The target was a bacterial DUF433 domain-containing protein, possibly just one domain of it.

Target sequence: MIESRTLEGLISKDPQIHNGRPTIAGTGNTVRAIAIMYKQGLTPEEITVELPLSLAQVYAALTYYHLNTDEIEADIRRDSEAELKEKYGRSING

The binder was an antibody Fv, with this starting sequence: VH: QVQLVQSGAEVKKPGASVKVSCKAFGYTFNARPIHWVRQAPGQGLEWVGWILGGYGDTNYAQKFQGRVTMTRDTSISTAYMELSRLRSDDTAVYYCARRKENLPAEAIWGQGTMVTVSS VL: DIQMTQSPSSVSASVGDRVTIACRASESDSIYLNWYQQRPGKAPQLLIYAASNLASGVPSRFSGSGSGTDFTLTINSLQPEDFATYYCQQRGGNSTTFGGGTKLEIK

Folding the sequences together gives this model.
Amino acid sequence: MIESRTLEGLISKDPQIHNGRPTIAGTGNTVRAIAIMYKQGLTPEEITVELPLSLAQVYAALTYYHLNTDEIEADIRRDSEAELKEKYGRSING
Amino acid sequence: QVQLVQSGAEVKKPGASVKVSCKAFGYTFNARPIHWVRQAPGQGLEWVGWILGGYGDTNYAQKFQGRVTMTRDTSISTAYMELSRLRSDDTAVYYCARRKENLPAEAIWGQGTMVTVSS
Amino acid sequence: DIQMTQSPSSVSASVGDRVTIACRASESDSIYLNWYQQRPGKAPQLLIYAASNLASGVPSRFSGSGSGTDFTLTINSLQPEDFATYYCQQRGGNSTTFGGGTKLEIK
Repeated sequence: MIESRTLEGLISKDPQIHNGRPTIAGTGNTVRAIAIMYKQGLTPEEITVELPLSLAQVYAALTYYHLNTDEIEADIRRDSEAELKEKYGRSING
Repeated sequence: QVQLVQSGAEVKKPGASVKVSCKAFGYTFNARPIHWVRQAPGQGLEWVGWILGGYGDTNYAQKFQGRVTMTRDTSISTAYMELSRLRSDDTAVYYCARRKENLPAEAIWGQGTMVTVSS
Repeated sequence: DIQMTQSPSSVSASVGDRVTIACRASESDSIYLNWYQQRPGKAPQLLIYAASNLASGVPSRFSGSGSGTDFTLTINSLQPEDFATYYCQQRGGNSTTFGGGTKLEIK
């Protein structure tokens, strides 16, 4: 008997892969990268062309993002703040 | 009209590092990946990895993990690929490439950068 | 990483011929497979994406097929501009790998 496939296990966190960021299981593609592409206006179909992923994998990443928006947005925000600090030094007196 | 222009040829000794640049014209960096692909003289193509220009997310081929670093500077629309601990079999033309906008499967390739590693 | 085995390594053919190039992946599962054409001294150009879809501007004499581990590129009625080297490329979630290439030469 062939059972219906489930969404369980499509997203994983592995401390050895991108510092434990949520990724599409079995790949190095982070949920955050998918979310960024989506927020910049790429459709899920366009994302499958840019990254070698199935539509199911892309939608799983976007589902995770929408369920955990605060987590993913905080991660993106932390890197943006770190980049600005590095570009302008340790402190900016203004 | 997107165009990718790469830095000039490099000659390096084994053990050194090389950093190749890829400047994009005709668009601001967006969420589309910029890929790096190399080709040794008379050999086939080899994918090195990609970087998302907007936020710097990367994914590297297993073979290059630990030796390659991809970065970008969004203020000048430039992506970089740095390869360390060079050896003679890293001699190759290194290309950057990205897909065209408006959903064509076509890619835009830089002109290539020859990196020669010799004693 | 998935390894891609491409055959033959070279083909001699005449204008008007039909040529088939094969590409085999070392592992099965959802392989996103592309075909590239590279003319001497030029960067590669995409011909086929996702095994069977023609890239924009690619003539209909090119076609791709296959699934799983076995893929083919077929060129019907070769033209002078088709003499080039052809590469398959798999794109998996962790890696991108090219085949070793097939050089198509004029007979």

The site combined a helical surface, including R32, A33, I36, M37 and Q40, with a loop around T27 and a stretch from T48 to P52, where a helix gave way to a loop. Binder residues carry VH or VL below, and unprefixed residues are the target's. Numbering is sequential along each chain. All structures and binding effects described here, however plausible, were computed rather than measured. Each trial was compared with the parent sequence, meaning the best design so far.

## Trial 1

VL N94->G outperformed the starting design in silico and was carried forward. The asparagine, in CDR-L3, had rested against T27 and hydrogen-bonded to the G28 backbone, whereas glycine only grazed T27, P52 and Q57. These contacts did not explain the gain, though glycine's flexibility may have suited the loop.

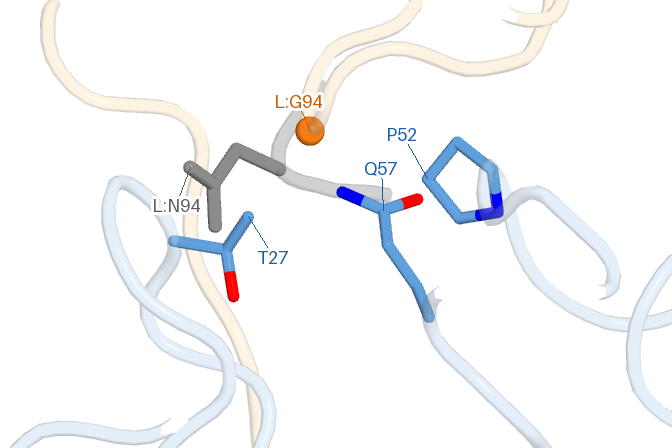
VL N94->G near T27, P52 and Q57, with the old side chain gray, the new residue orange and target residues blue. Each close-up shows one of several predicted models, with close polar atoms joined by dashes; only those that persist from model to model count as bonds in the text.

## Trial 2

Made together, VL Y32->K, VL N53->S, VL G93->N and VL S95->T outperformed the parent sequence in silico, and all were kept. Where glycine had only brushed Q57, VL N93 hydrogen-bonded to it and paired its backbone with that of P52. VL G94 also bonded to the P52 backbone, and VH N59 to the T27 backbone. The other edited positions made little or no contact before or after. VL N93 was thus a plausible contributor, but its effect was not isolated.

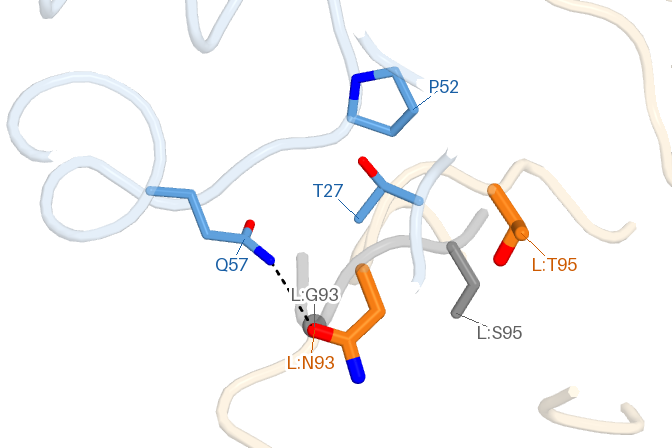
VL G93->N and VL S95->T with T27, P52 and Q57.

## Trial 3

With VL G92->A, the design underperformed in silico. Both residues lay at the edge of contact with P52. Elsewhere, VL K32 and VL N93 gained contacts, while VH P33 left M37 and L51, and VH Y55 lost its hydrogen bond to Q40. The added methyl group may have shifted how the whole Fv sat.

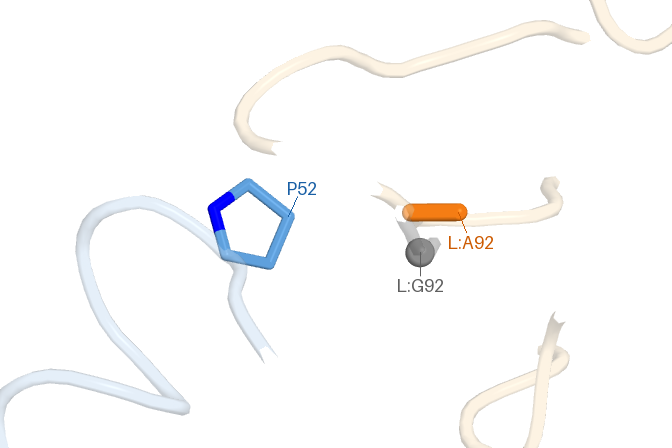
VL G92->A beside P52.

## Trial 4

The combination of VH Y55->G, VH R99->V, VL R91->A and VL G94->D underperformed by a wide margin in silico. Shortening the large side chains removed VH Y55's contacts with I36 and Q40, VH R99's salt bridge to E50, and VL R91's hydrogen bonds to the V49 and L51 backbones. VL D94 reached T27 and G28 but gave up glycine's bond to P52. No single edit could be blamed from this trial alone.

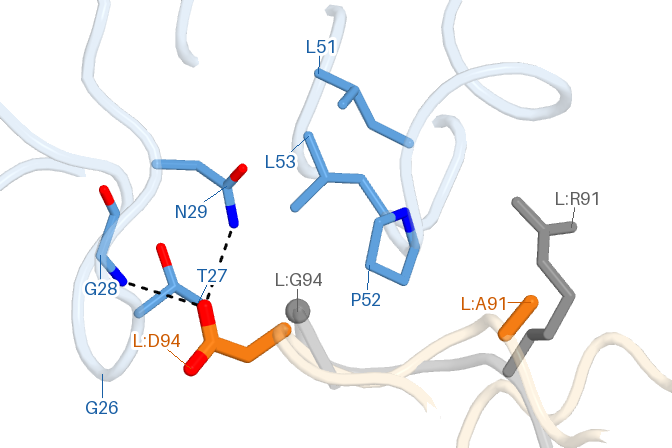
VL G94->D and VL R91->A with T27, G28, L51 and P52.

## Trial 5

A design carrying VH N59->Q, VL R91->H, VL N93->W and VL T96->S underperformed in silico. VH Q59 and VL H91 preserved their predecessors' hydrogen bonds to the target backbone, and VL S96 remained marginal. VL W93 lay against S54 and Q57 without the asparagine's bonds to P52 and Q57. Trading those polar contacts for bulk may have hurt, although the other edits could also have contributed.

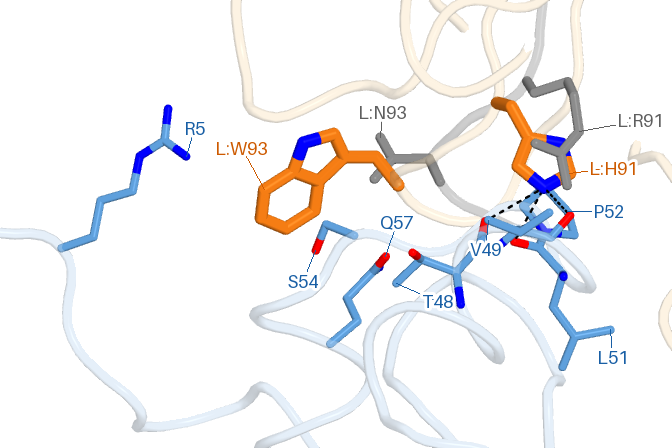
VL R91->H and VL N93->W with V49, L51, P52, S54 and Q57.

## Trial 6

On its own, VH R99->V greatly underperformed the parent sequence in silico. This CDR-H3 arginine had run along V49 and E50 and formed a salt bridge with the latter. Valine, short and neutral, scarcely reached either, and contacts made by VH Y55 and VL N93 also lapsed. The position appeared to need length, positive charge or both.

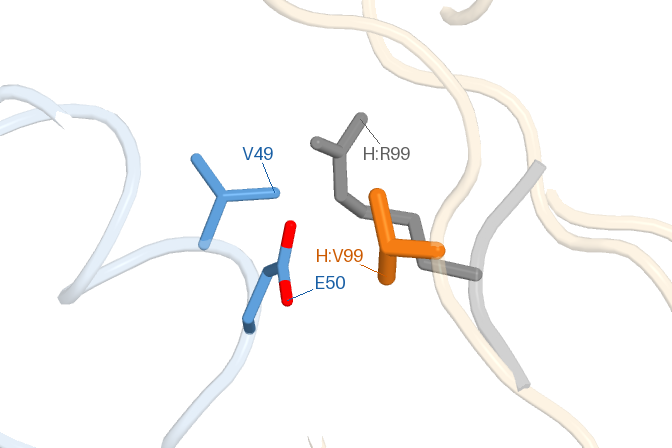
VH R99->V beside V49 and E50.

## Trial 7

VH W50->M underperformed in silico. Both side chains met L51 from CDR-H2, but VH N59 lost its bond to the T27 backbone, while new polar contacts appeared elsewhere. The contacts gave no clear explanation. A broad, rigid ring may have supported this region better than flexible methionine.

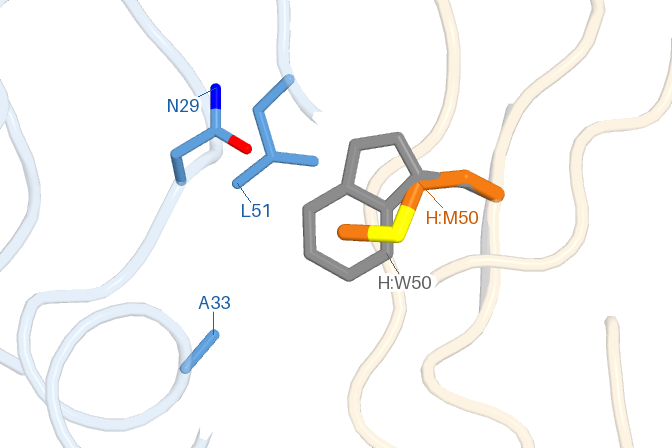
VH W50->M with N29, A33 and L51.

## Trial 8

Combining VH R99->F, VL G92->P, VL N93->D and VL G94->A gave a design that underperformed severely in silico. VH F99 still lay against V49 and E50 but could not form a salt bridge. The edited CDR-L3 positions lost their hydrogen bonds to P52 and Q57 and merely skimmed G26 and T27. Altered charge, a stiffer loop or both could have been responsible.

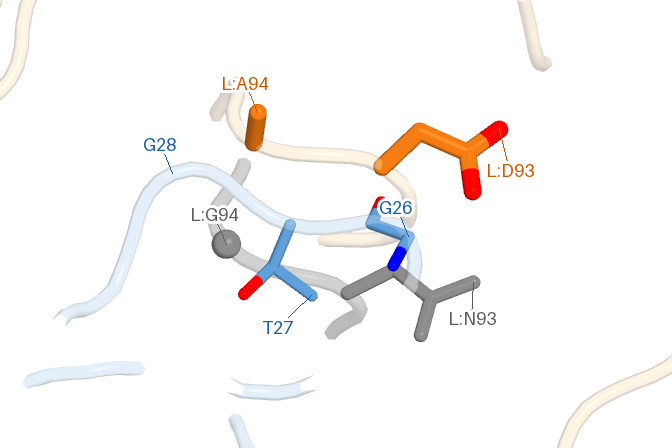
VL N93->D and VL G94->A near G26, T27 and G28.

## Trial 9

The edit VH D57->L underperformed in silico. Leucine kept the CDR-H2 aspartate's packing against the target's R32 and A33 and added I36, but the salt bridge to that arginine disappeared. Extra hydrophobic contact apparently did not repay the loss of a complementary charge.

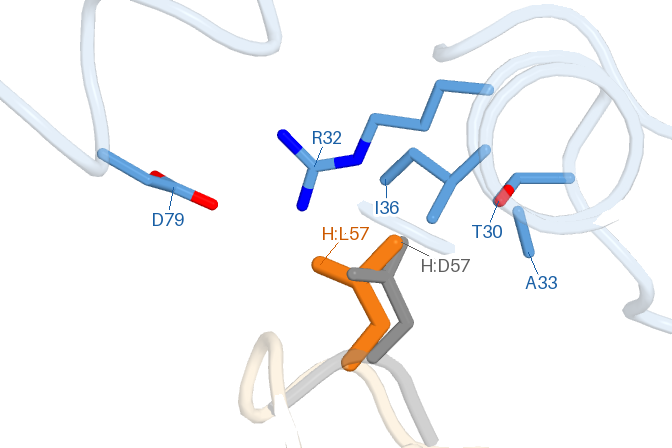
VH D57->L with the target's R32, A33 and I36.

## Trial 10

After VL R91->I, the design underperformed the parent sequence in silico. Isoleucine maintained contact with P52, but its side chain had no donors to replace arginine's hydrogen bonds to the V49 and L51 backbones. VL N93 also lost its backbone bond to P52. Carbonyl groups are often exposed where a helix ends, which may explain why arginine suited this spot.

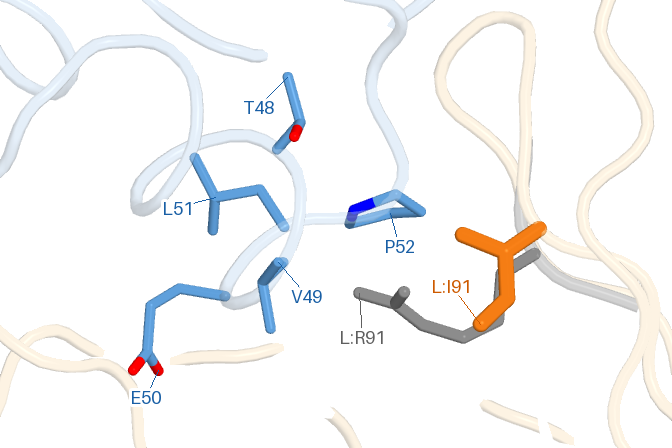
VL R91->I beside V49, L51 and P52.

## Trial 11

VH L52->V underperformed heavily in silico. The CDR-H2 leucine had nestled against A33, I36 and M37, a hydrophobic patch on the helical surface. Valine made only glancing contact with A33 and L51, and VH P33, VH H35 and VH Y55 each lost an interaction. Hydrophobicity alone seemed insufficient, since a side chain just one carbon smaller failed to cover the patch.

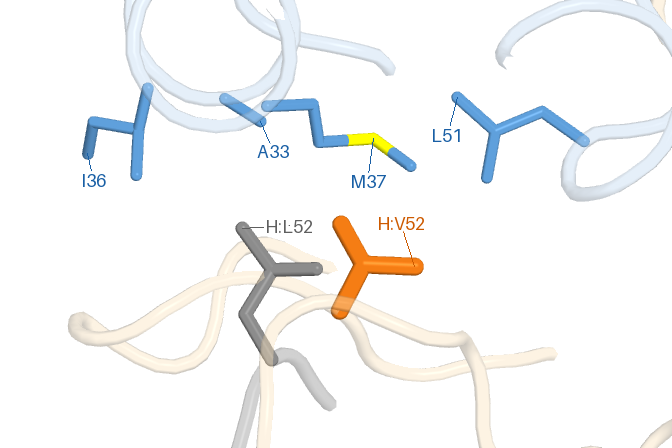
VH L52->V with A33, I36, M37 and L51.

## Trial 12

At the same position, VH L52->D greatly underperformed in silico. The complex could not be modelled reliably, so there were no new contacts to compare with leucine's. A reasonable inference was that aspartate shared valine's short reach and added the cost of bringing a charge against a nonpolar surface.

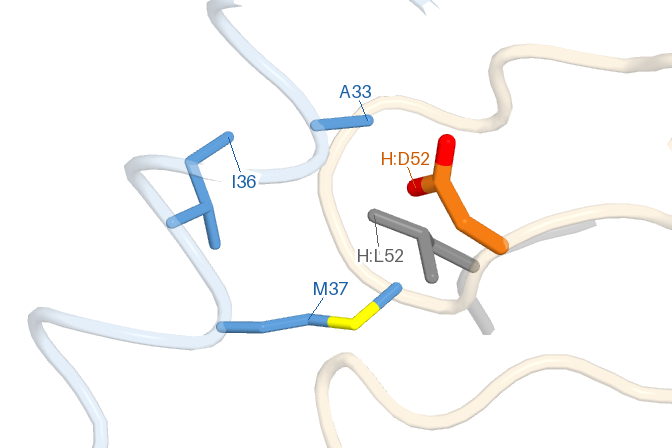
VH L52->D with A33, I36 and M37.

## Trial 13

The VH R32->S design underperformed by a large margin in silico. In CDR-H1, the arginine had leaned on L42 and E50 and formed a salt bridge with E50. Serine offered only a hydrogen bond to that glutamate, and neighbouring VH A31, VH P33 and VH H35 lost contacts. A small neutral donor seemed a poor substitute for arginine's charge and reach.

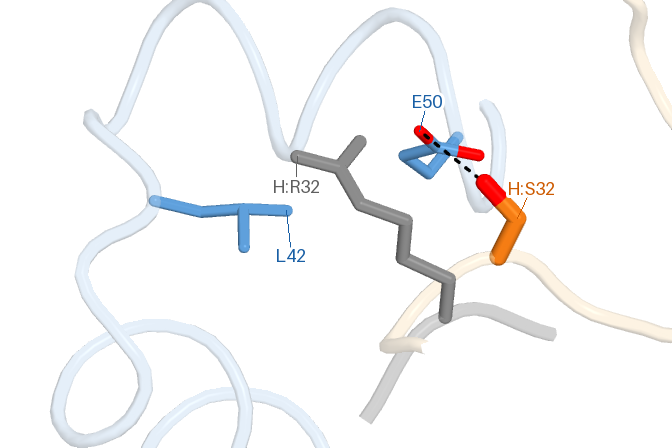
VH R32->S beside L42 and E50.

## Trial 14

VH Y55->R strongly underperformed the parent sequence in silico. The CDR-H2 tyrosine had covered I36 and Q40 and hydrogen-bonded to Q40. Arginine retained I36 and bonded to S80 and the I76 backbone, but brought its positive charge close to the target's R32. Repulsion, perhaps with the loss of the ring, probably outweighed the new bonds.

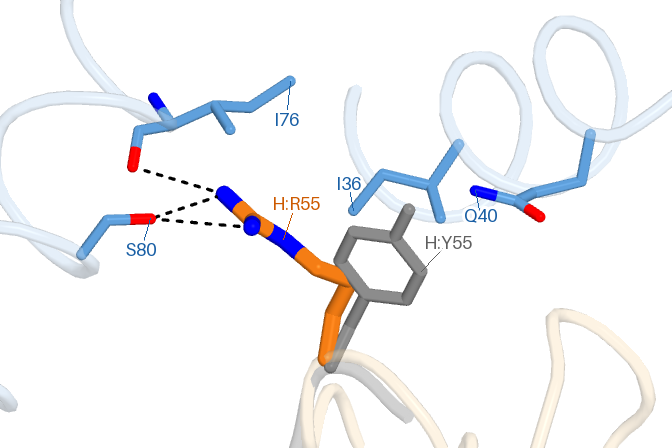
VH Y55->R with I36, Q40, I76 and S80.

## Trial 15

With VL T96->I, the design outperformed the parent sequence in silico and replaced it. Threonine had hardly reached P52, whereas isoleucine settled against it. VH Y55 lost contact with Q40, and VL R91 lost its bond to the L51 backbone. Better nonpolar packing against the proline ring seemed to more than cover those losses.

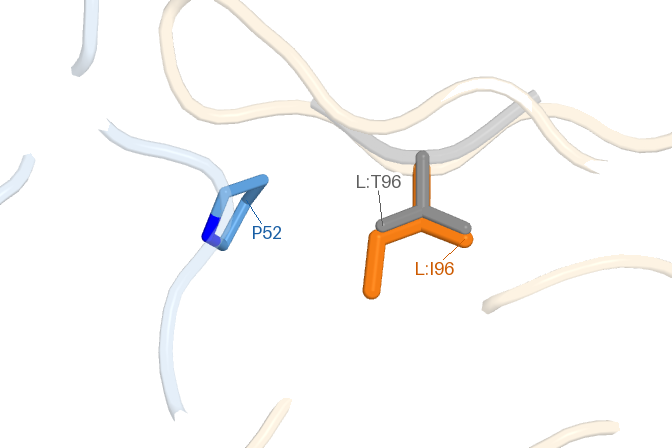
VL T96->I beside P52.

## Trial 16

Together, VH Y55->G, VH R99->V, VH P104->L and VL G94->D underperformed in silico. VH G55 gave up tyrosine's packing with I36 and I76, VH V99 fell short of V49 and E50, and VH L104 lost proline's faint contact with V49. VL D94 added T27 and G28, but VL N93 lost its bonds to P52 and Q57. A new salt bridge from VH R98 to E50 may have softened the damage, though the effects could not be separated.

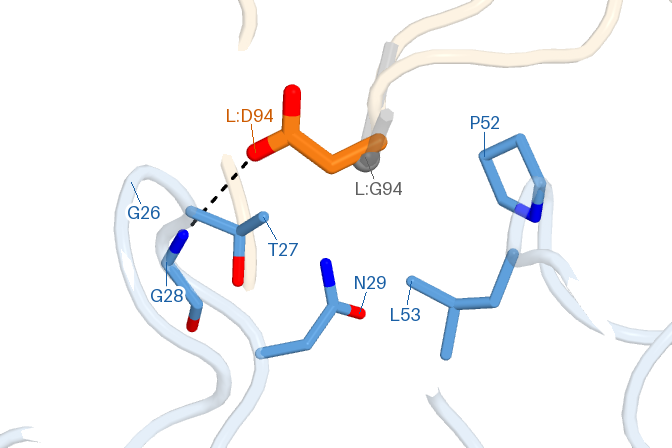
VL G94->D with T27, G28 and P52.

## Trial 17

The set of VH A31->I, VH Y55->V, VL R91->K and VL G94->A underperformed sharply in silico. Both VL replacements preserved the earlier contacts at their positions. However, VH I31 no longer met I36, VH V55 did not reach I76, VH L52 lost M37, and VL N93 lost its bond to Q57. A disturbed fit along the helical surface was one possible cause, with no edit singled out.

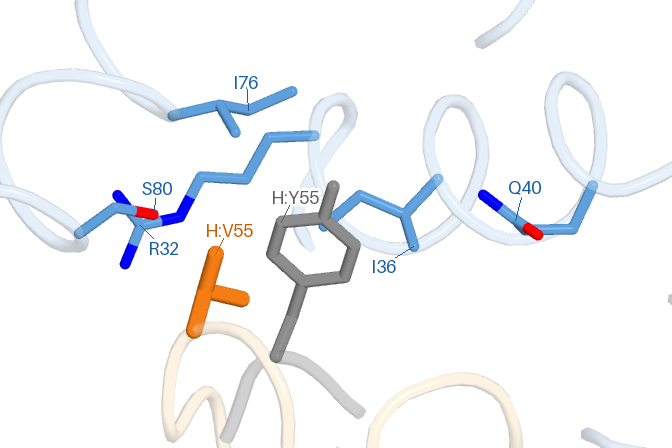
VH Y55->V with the target's R32, I36, Q40 and I76.

## The resulting design

The best design came from trial 15 and far outperformed the start in silico, with a confidently predicted interface. It carried VL Y32->K, VL N53->S, VL G93->N, VL N94->G, VL S95->T and VL T96->I, and left VH unchanged.

Final sequence: VH: QVQLVQSGAEVKKPGASVKVSCKAFGYTFNARPIHWVRQAPGQGLEWVGWILGGYGDTNYAQKFQGRVTMTRDTSISTAYMELSRLRSDDTAVYYCARRKENLPAEAIWGQGTMVTVSS VL: DIQMTQSPSSVSASVGDRVTIACRASESDSIKLNWYQQRPGKAPQLLIYAASSLASGVPSRFSGSGSGTDFTLTINSLQPEDFATYYCQQRGNGTITFGGGTKLEIK

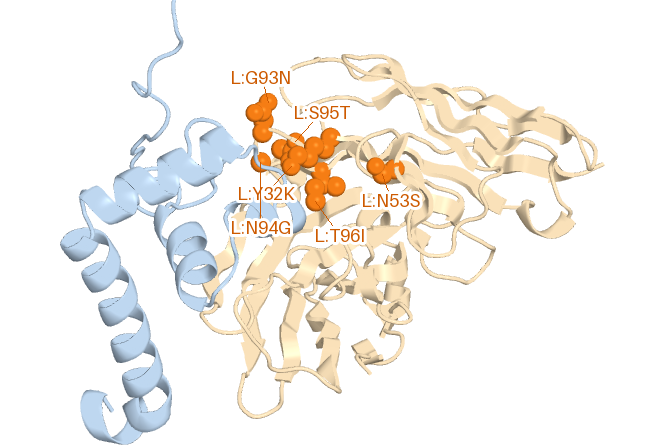
The final complex, with the target pale blue, the binder pale orange and side chains that differ from the start as orange spheres.

On the VH side, the predictions favored a closely fitted hydrophobic centre bordered by complementary charges. That meant leucine at VH 52 against A33, I36 and M37, tryptophan at VH 50 against L51, and tyrosine at VH 55 over I36. Around them, they favored aspartate at VH 57 opposite the target's R32, and arginines at VH 32 and VH 99 near E50, although VH R99 packed there without a salt bridge in the final model.

On the VL side, they favored a CDR-L3 that engaged the backbone and ring of P52 and its neighbours: arginine at VL 91 and asparagine at VL 93 for hydrogen bonds, glycines at VL 92 and VL 94, and isoleucine at VL 96 for nonpolar packing. For predicted binding, the changes to avoid were shortening or charging VH L52, removing those arginines, placing positive charge near the target's R32, and trading salt bridges or backbone hydrogen bonds for hydrophobic bulk at VH 57 or VL 91.